FliJ, a bacterial flagellar protein, posed the problem of covering a long, largely helical surface with mixed chemistry. Leucines and aromatic rings lay among charged side chains, so a binder had to bury the greasy patches without stranding the charges beside them.

Target sequence: MKKFTFTLEPLFNYRQRLEDFCRKGFEEALGLLKEEEKKIERLRELYRQSSAEIDSLKEKGEAPVELDIHYAYVEGLKKHIADQERILREVNLLAERKRGELVEASKNRKVIEAFKDKSLESYNKEARRREQRESDELVTLRYGRNGDEK

Starting binder, two helices joined by a loop: MSDDERRRRRRKDYDELAGLIREAHELQQELQESEDKIKKVIRKMSESGGLNPDSIAELARLLEKQAKIVDKFNDLEERLERLARRIDDDDDDD

Folding the sequences together gives this model.
Amino acid sequence: MKKFTFTLEPLFNYRQRLEDFCRKGFEEALGLLKEEEKKIERLRELYRQSSAEIDSLKEKGEAPVELDIHYAYVEGLKKHIADQERILREVNLLAERKRGELVEASKNRKVIEAFKDKSLESYNKEARRREQRESDELVTLRYGRNGDEK
Amino acid sequence: MSDDERRRRRRKDYDELAGLIREAHELQQELQESEDKIKKVIRKMSESGGLNPDSIAELARLLEKQAKIVDKFNDLEERLERLARRIDDDDDDD
């Protein structure tokens, strides 16, 4: 009886490697997304802090020229936040695409794995049948020999 | 169908399978190169502390290019699946 071989083993190996590649790509995209989310969170916090400081300075009667520096800073934060929101949108699109690629790779690996499992089950069933036939043949040869002696 | 025709068809199928797997590896390399370019642009934009329209447009262009590579890859994977099912069915018939 030949050892078990799966004729589509190269495809199975390829799909396993593809799934691992896609998983790494998705994990990297999630890392980028998290990194960019932290940056925009920091910018939004700075904006809130500067807005509150402006309100406090107004309440204390600070001169208009002193406020102009803080207004310019807040305007810069608004532009930076808008830019960061555009980056975040693109990184989020990348992460969602990578998730889809991983889902498809996992699905495809599971399909070919099922083919391999079915092939192995058929091999094992045939191995049992061959062993039974060989055992039956040995019994027949012994039984026939004993019968001839009579 | 004669036994010689069946063997010839099976060899042809296995040769096609190997060819499609090689083609898939090539597309996977294209996809990796595209990914590296995208990550590079994102890092450049993050390091600059701001965006310009050229960087945003470049990122959008790279993402569109990658989507086309992914489409080619998905088409190839479907061809691989159909071929694998054909090979599996032929083995069952033998």

Nothing was measured in a laboratory; the structures and the effect of each mutation were all computed. Every variant was built on and compared with the template, the best design up to that point. Mutated positions always belong to the binder.

## Variant 1: L59V and E81Y

In the second helix, L59 lay against the target's E90, and E81 formed a salt bridge with the target's R15. The pair produced a large predicted loss, with no reliable placement of the binder. Valine shortens the reach and tyrosine removes the charge, so either could have been responsible.

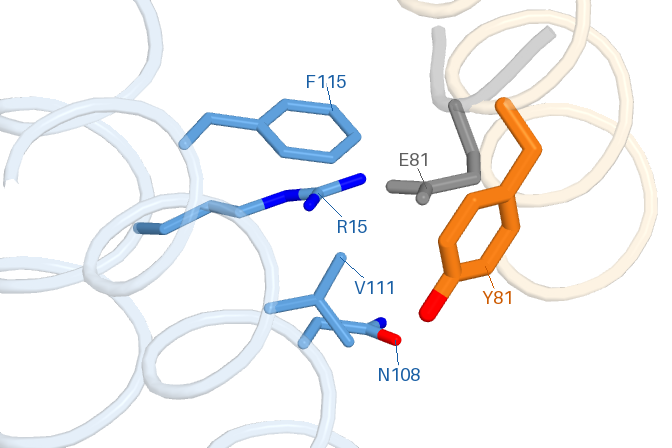
E81Y, overlaid on the template's pose near R15, N108, V111 and F115, with the old side chain gray, the new one orange and target residues blue. These views use one predicted model apiece and draw its polar contacts as dashes; the text goes by what most predictions agree on, which may be fewer bonds.

## Variant 2: A84T

The methyl group of A84, late in the second helix, rested on the target's L8. With threonine there, the binder was predicted to bind far more weakly, and its position became uncertain. A polar, beta-branched residue probably suited neither the helix nor its nonpolar neighbor.

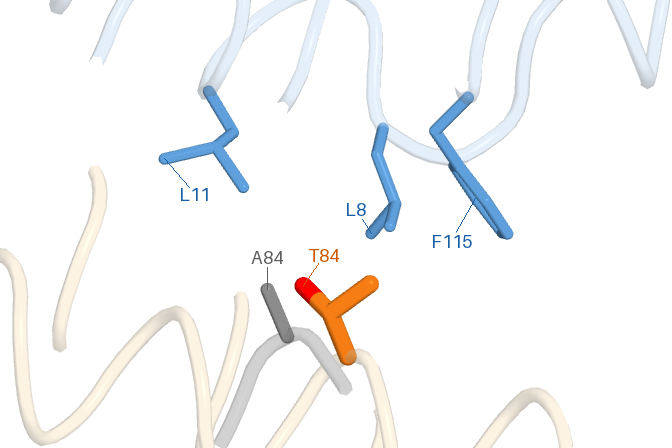
A84T beside the target's L8, L11 and F115.

## Variant 3: Q66I and A67G

Midway along the second helix, Q66 hydrogen-bonded to the target's R97, which A67 only grazed. This variant came out far behind in the prediction and yielded no trustworthy complex. Isoleucine cannot make that hydrogen bond and glycine tends to loosen helices, but their effects could not be separated.

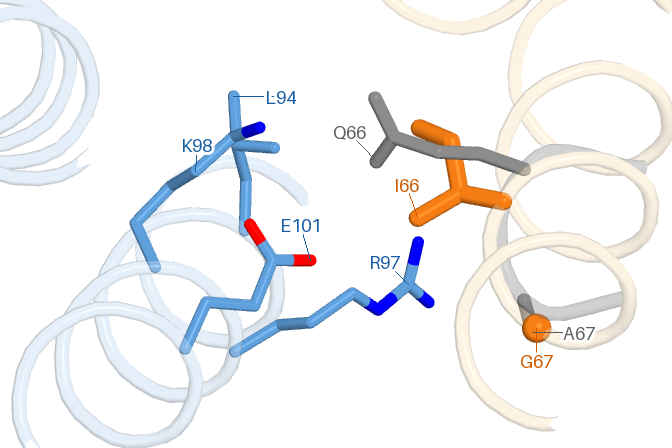
Q66I and A67G, overlaid on the template's pose near the target's L94, R97, K98 and E101.

## Variant 4: H25Y and F73Y

H25 in the first helix and F73 in the second both brushed the target's Y14, and F73 also lightly touched its L18. The predicted effect was negative. No dependable pose emerged, and such marginal starting contacts did not explain the loss.

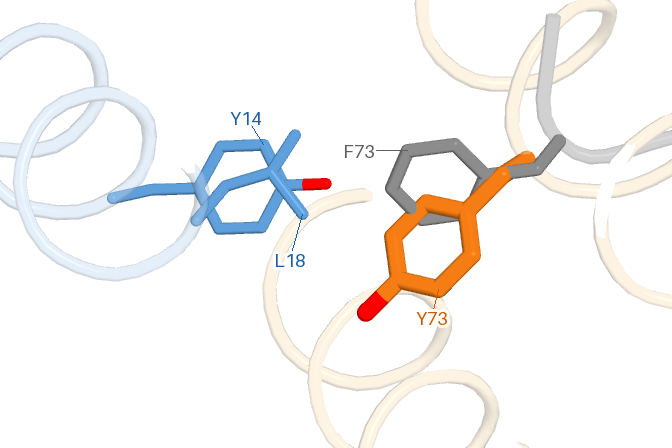
F73Y next to the target's Y14 and L18.

## Variant 5: L51V and E77H

The loop residue L51 leaned on the target's D83 and I87, with a backbone hydrogen bond to D83. In the second helix, E77 hydrogen-bonded to the target's Y14 and paired with its R15. The variant was predicted to bind more weakly, and its docking was unresolved. Losing a salt bridge was a plausible cause, though the loop had changed too.

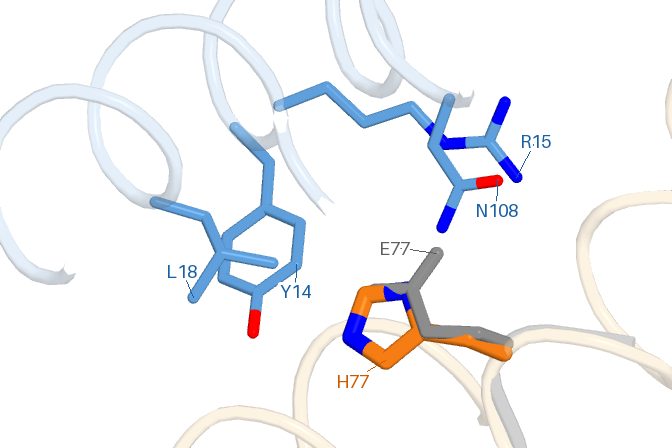
E77H among the target's Y14, R15, L18 and N108.

## Variant 6: A24R

A24, in the first helix, sat against the ring of the target's Y14. Arginine brought a large predicted loss and left the arrangement of the chains in doubt. A long, charged side chain likely could not fit where a methyl had been.

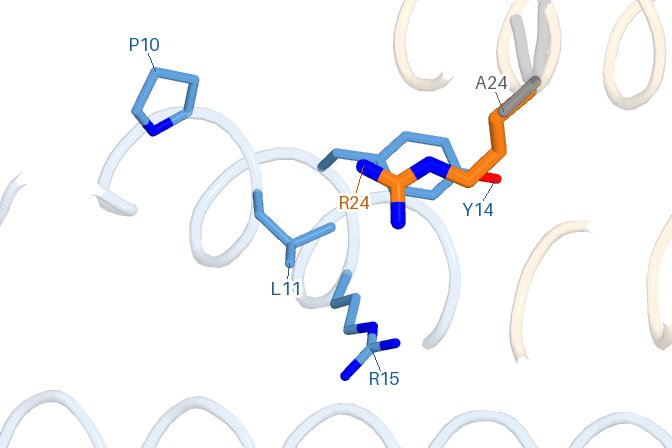
A24R, overlaid on the template's pose near the target's P10, L11, Y14 and R15.

## Variant 7: Q66S and A67L

These mutations again replaced Q66, the hydrogen-bond partner of the target's R97, and A67, which hardly reached it. The predicted effect was strongly negative, with no credible binding geometry. Both variants at these positions had removed the glutamine, hinting that its polar reach mattered, but both had also altered the alanine.

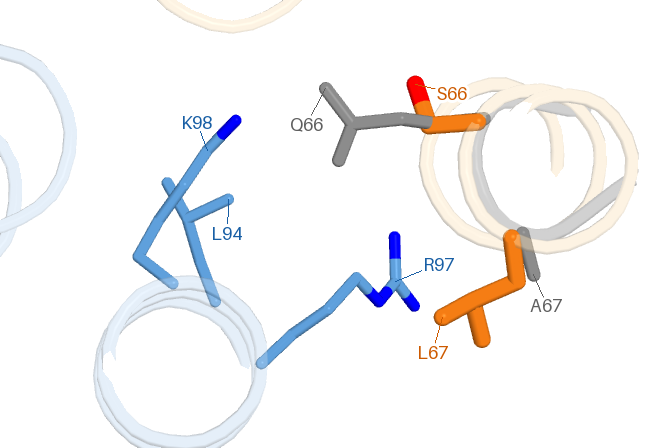
Q66S and A67L, overlaid on the template's pose near the target's L94, R97 and K98.

## Variant 8: A84W

Here the largest side chain replaced the alanine that touched the target's L8. It came out behind in the prediction, and the binder could not be placed with confidence. Crowding was a reasonable guess, yet tryptophan cost less than threonine, so size alone was not the explanation.

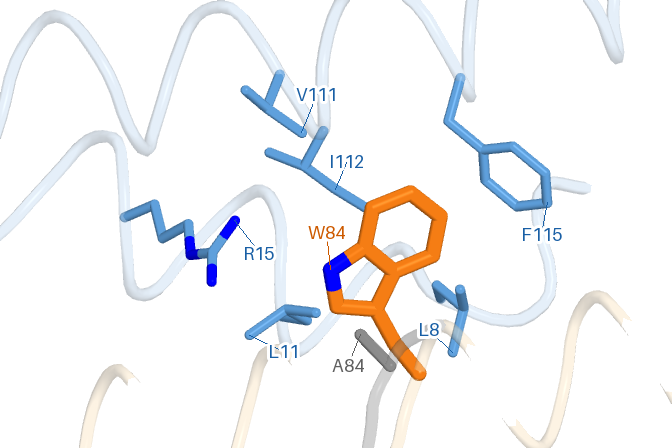
A84W amid the target's L8, L11, R15, V111, I112 and F115.

## Variant 9: A84G

Glycine stripped away the methyl that A84 presented to the target's L8. The result was a large predicted loss, again without a settled pose. With all three substitutions faring worse, the position seemed to favor alanine's combination of compactness, nonpolar contact and helix stability.

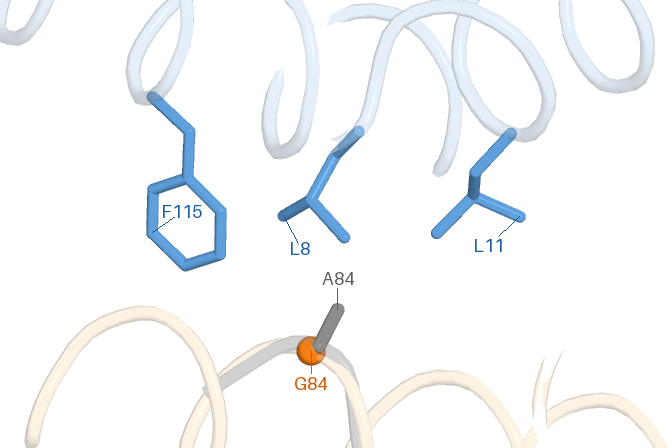
A84G near the target's L8, L11 and F115.

## Variant 10: Q28E and D88S

Q28 in the first helix contacted the target's L18, while D88, near the end of the second, made a salt bridge with the target's K118. Binding was predicted to weaken, and the modelled complex was unreliable. A new charge beside a leucine, the loss of an ion pair, or both may have been at fault.

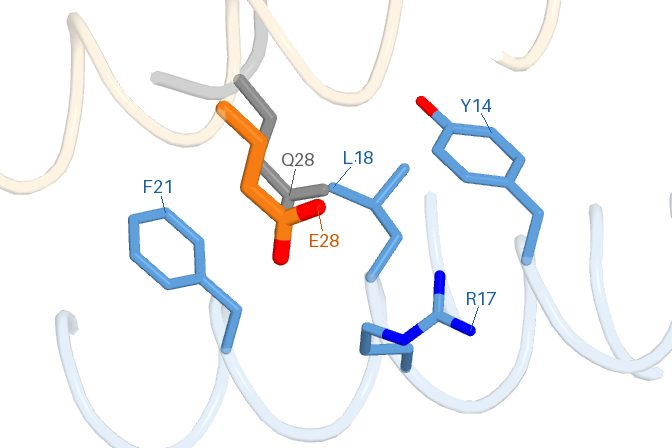
Q28E facing the target's Y14, R17, L18 and F21.

## Variant 11: L51V and D91E

Shortening L51, the loop's contact with the target's D83 and I87, was now paired with lengthening D91, which hydrogen-bonded to the target's T7. The combination was predicted to bind more tightly and became the template.

V51 still covered D83 and I87, without the backbone hydrogen bond, and E91 now rested against T7 instead of hydrogen-bonding to it. These contacts did not explain the gain, and neither mutation could be credited alone. Valine was evidently tolerable in this setting, which cast more suspicion on E77H in variant 5.

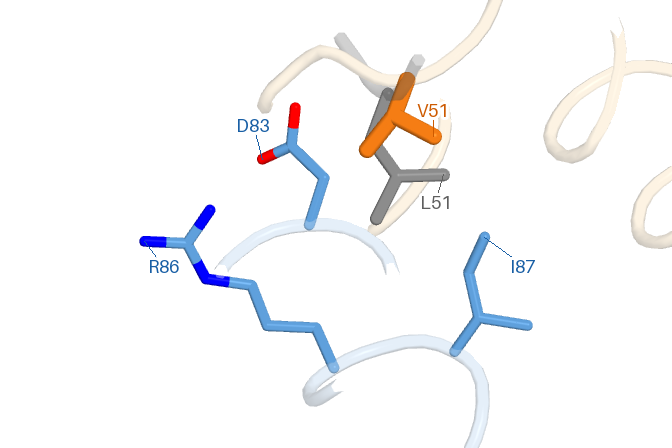
L51V beside the target's D83, R86 and I87.

## Variant 12: H25E

In the new template, H25 of the first helix lay against the target's Y14. Glutamate gave a predicted gain and was carried forward.

E25 kept the Y14 contact and added a salt bridge to the target's R17. It probably suited the spot because its methylenes could lie on the ring while its carboxylate met the arginine. Farther along, the binder's R43 picked up the target's L32 and E35, and the binder's S46 gained a hydrogen bond to the target's Q84, so the benefit may not have been purely local.

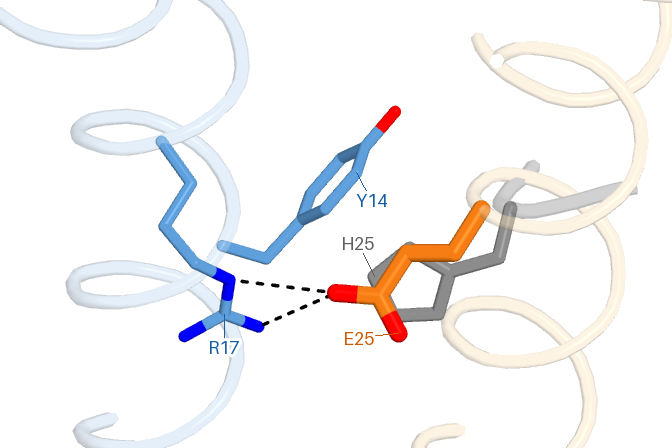
H25E with the target's Y14 and R17.

## Variant 13: E35N

The binder's E35, in the first helix, touched the target's L94 and formed a salt bridge with its K98. Asparagine came out ahead in the prediction and joined the template.

N35 gave up L94 and held K98 through a hydrogen bond. The binder's Q66 switched from the target's R97 to K98, its L31 gained contact with the target's F21, and its Q28 left the target's L18. The shorter, neutral amide may have let the helices settle better, even though the binder's D36 now approached the target's like-charged E28.

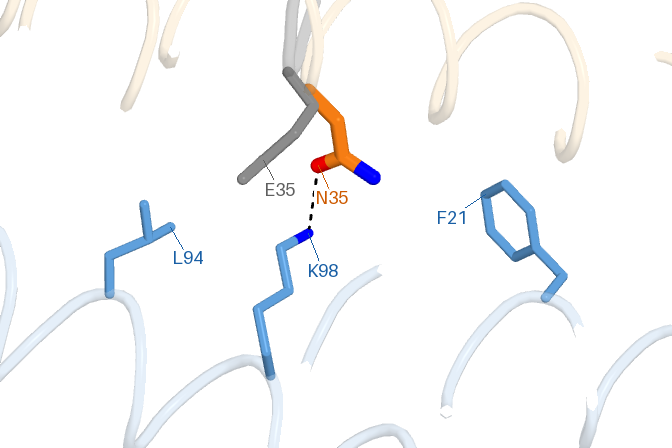
E35N among the target's F21, L94 and K98.

## Variant 14: E81H

This mutation removed the acid in the second helix that, along with the binder's E77, paired with the target's R15. Predicted binding was essentially unchanged, and the template kept E81. Histidine made only glancing contact with R15, suggesting that this salt bridge was dispensable here, perhaps because E77 could serve the same arginine.

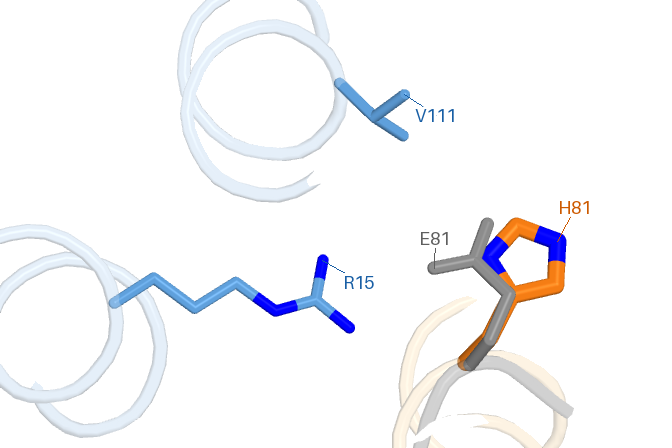
E81H near the target's R15 and V111.

## Variant 15: I21W

I21 in the first helix nestled against the target's P10, L11 and Y14. Tryptophan was predicted to bind far more weakly, with no convincing pose. Its broad, rigid ring was probably too large for a niche that isoleucine already filled.

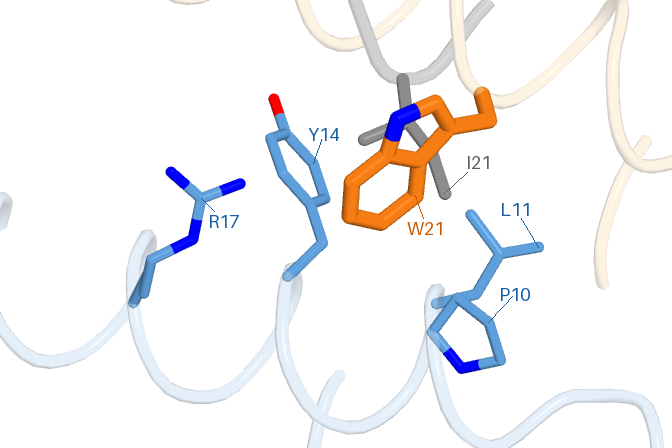
I21W against the target's P10, L11, Y14 and R17.

## What the target wanted

The best design was variant 13, carrying H25E, E35N, L51V and D91E. It came out far ahead of the start in the prediction, with a confidently modelled interface.

Final sequence: MSDDERRRRRRKDYDELAGLIREAEELQQELQESNDKIKKVIRKMSESGGVNPDSIAELARLLEKQAKIVDKFNDLEERLERLARRIDDDEDDD

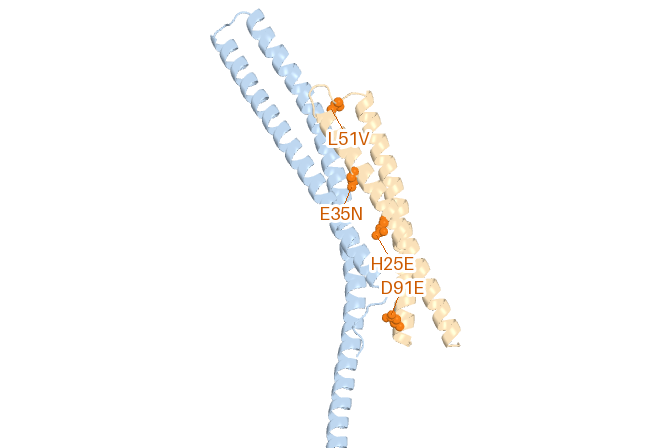
The final complex, with the target pale blue, the binder pale orange and the side chains that differ from the start shown as orange spheres.

The predictions favored a snug nonpolar fit around the target's L8, P10, L11 and Y14, with isoleucine at binder position 21 and alanines at 24 and 84. The binder's L31, I42, M45 and V51 extended the packing over the target's F21, L32, V91 and I87, although of these only position 51 was varied.

Among polar contacts, the predictions favored glutamate at binder position 25 for the target's R17 and asparagine at 35 for its K98. Q66 and E77 looked worth keeping, on the weaker evidence of paired mutations, whereas position 81 tolerated histidine. The changes to avoid were added bulk at 21 or 24 and, among those tried, any replacement of alanine at 84.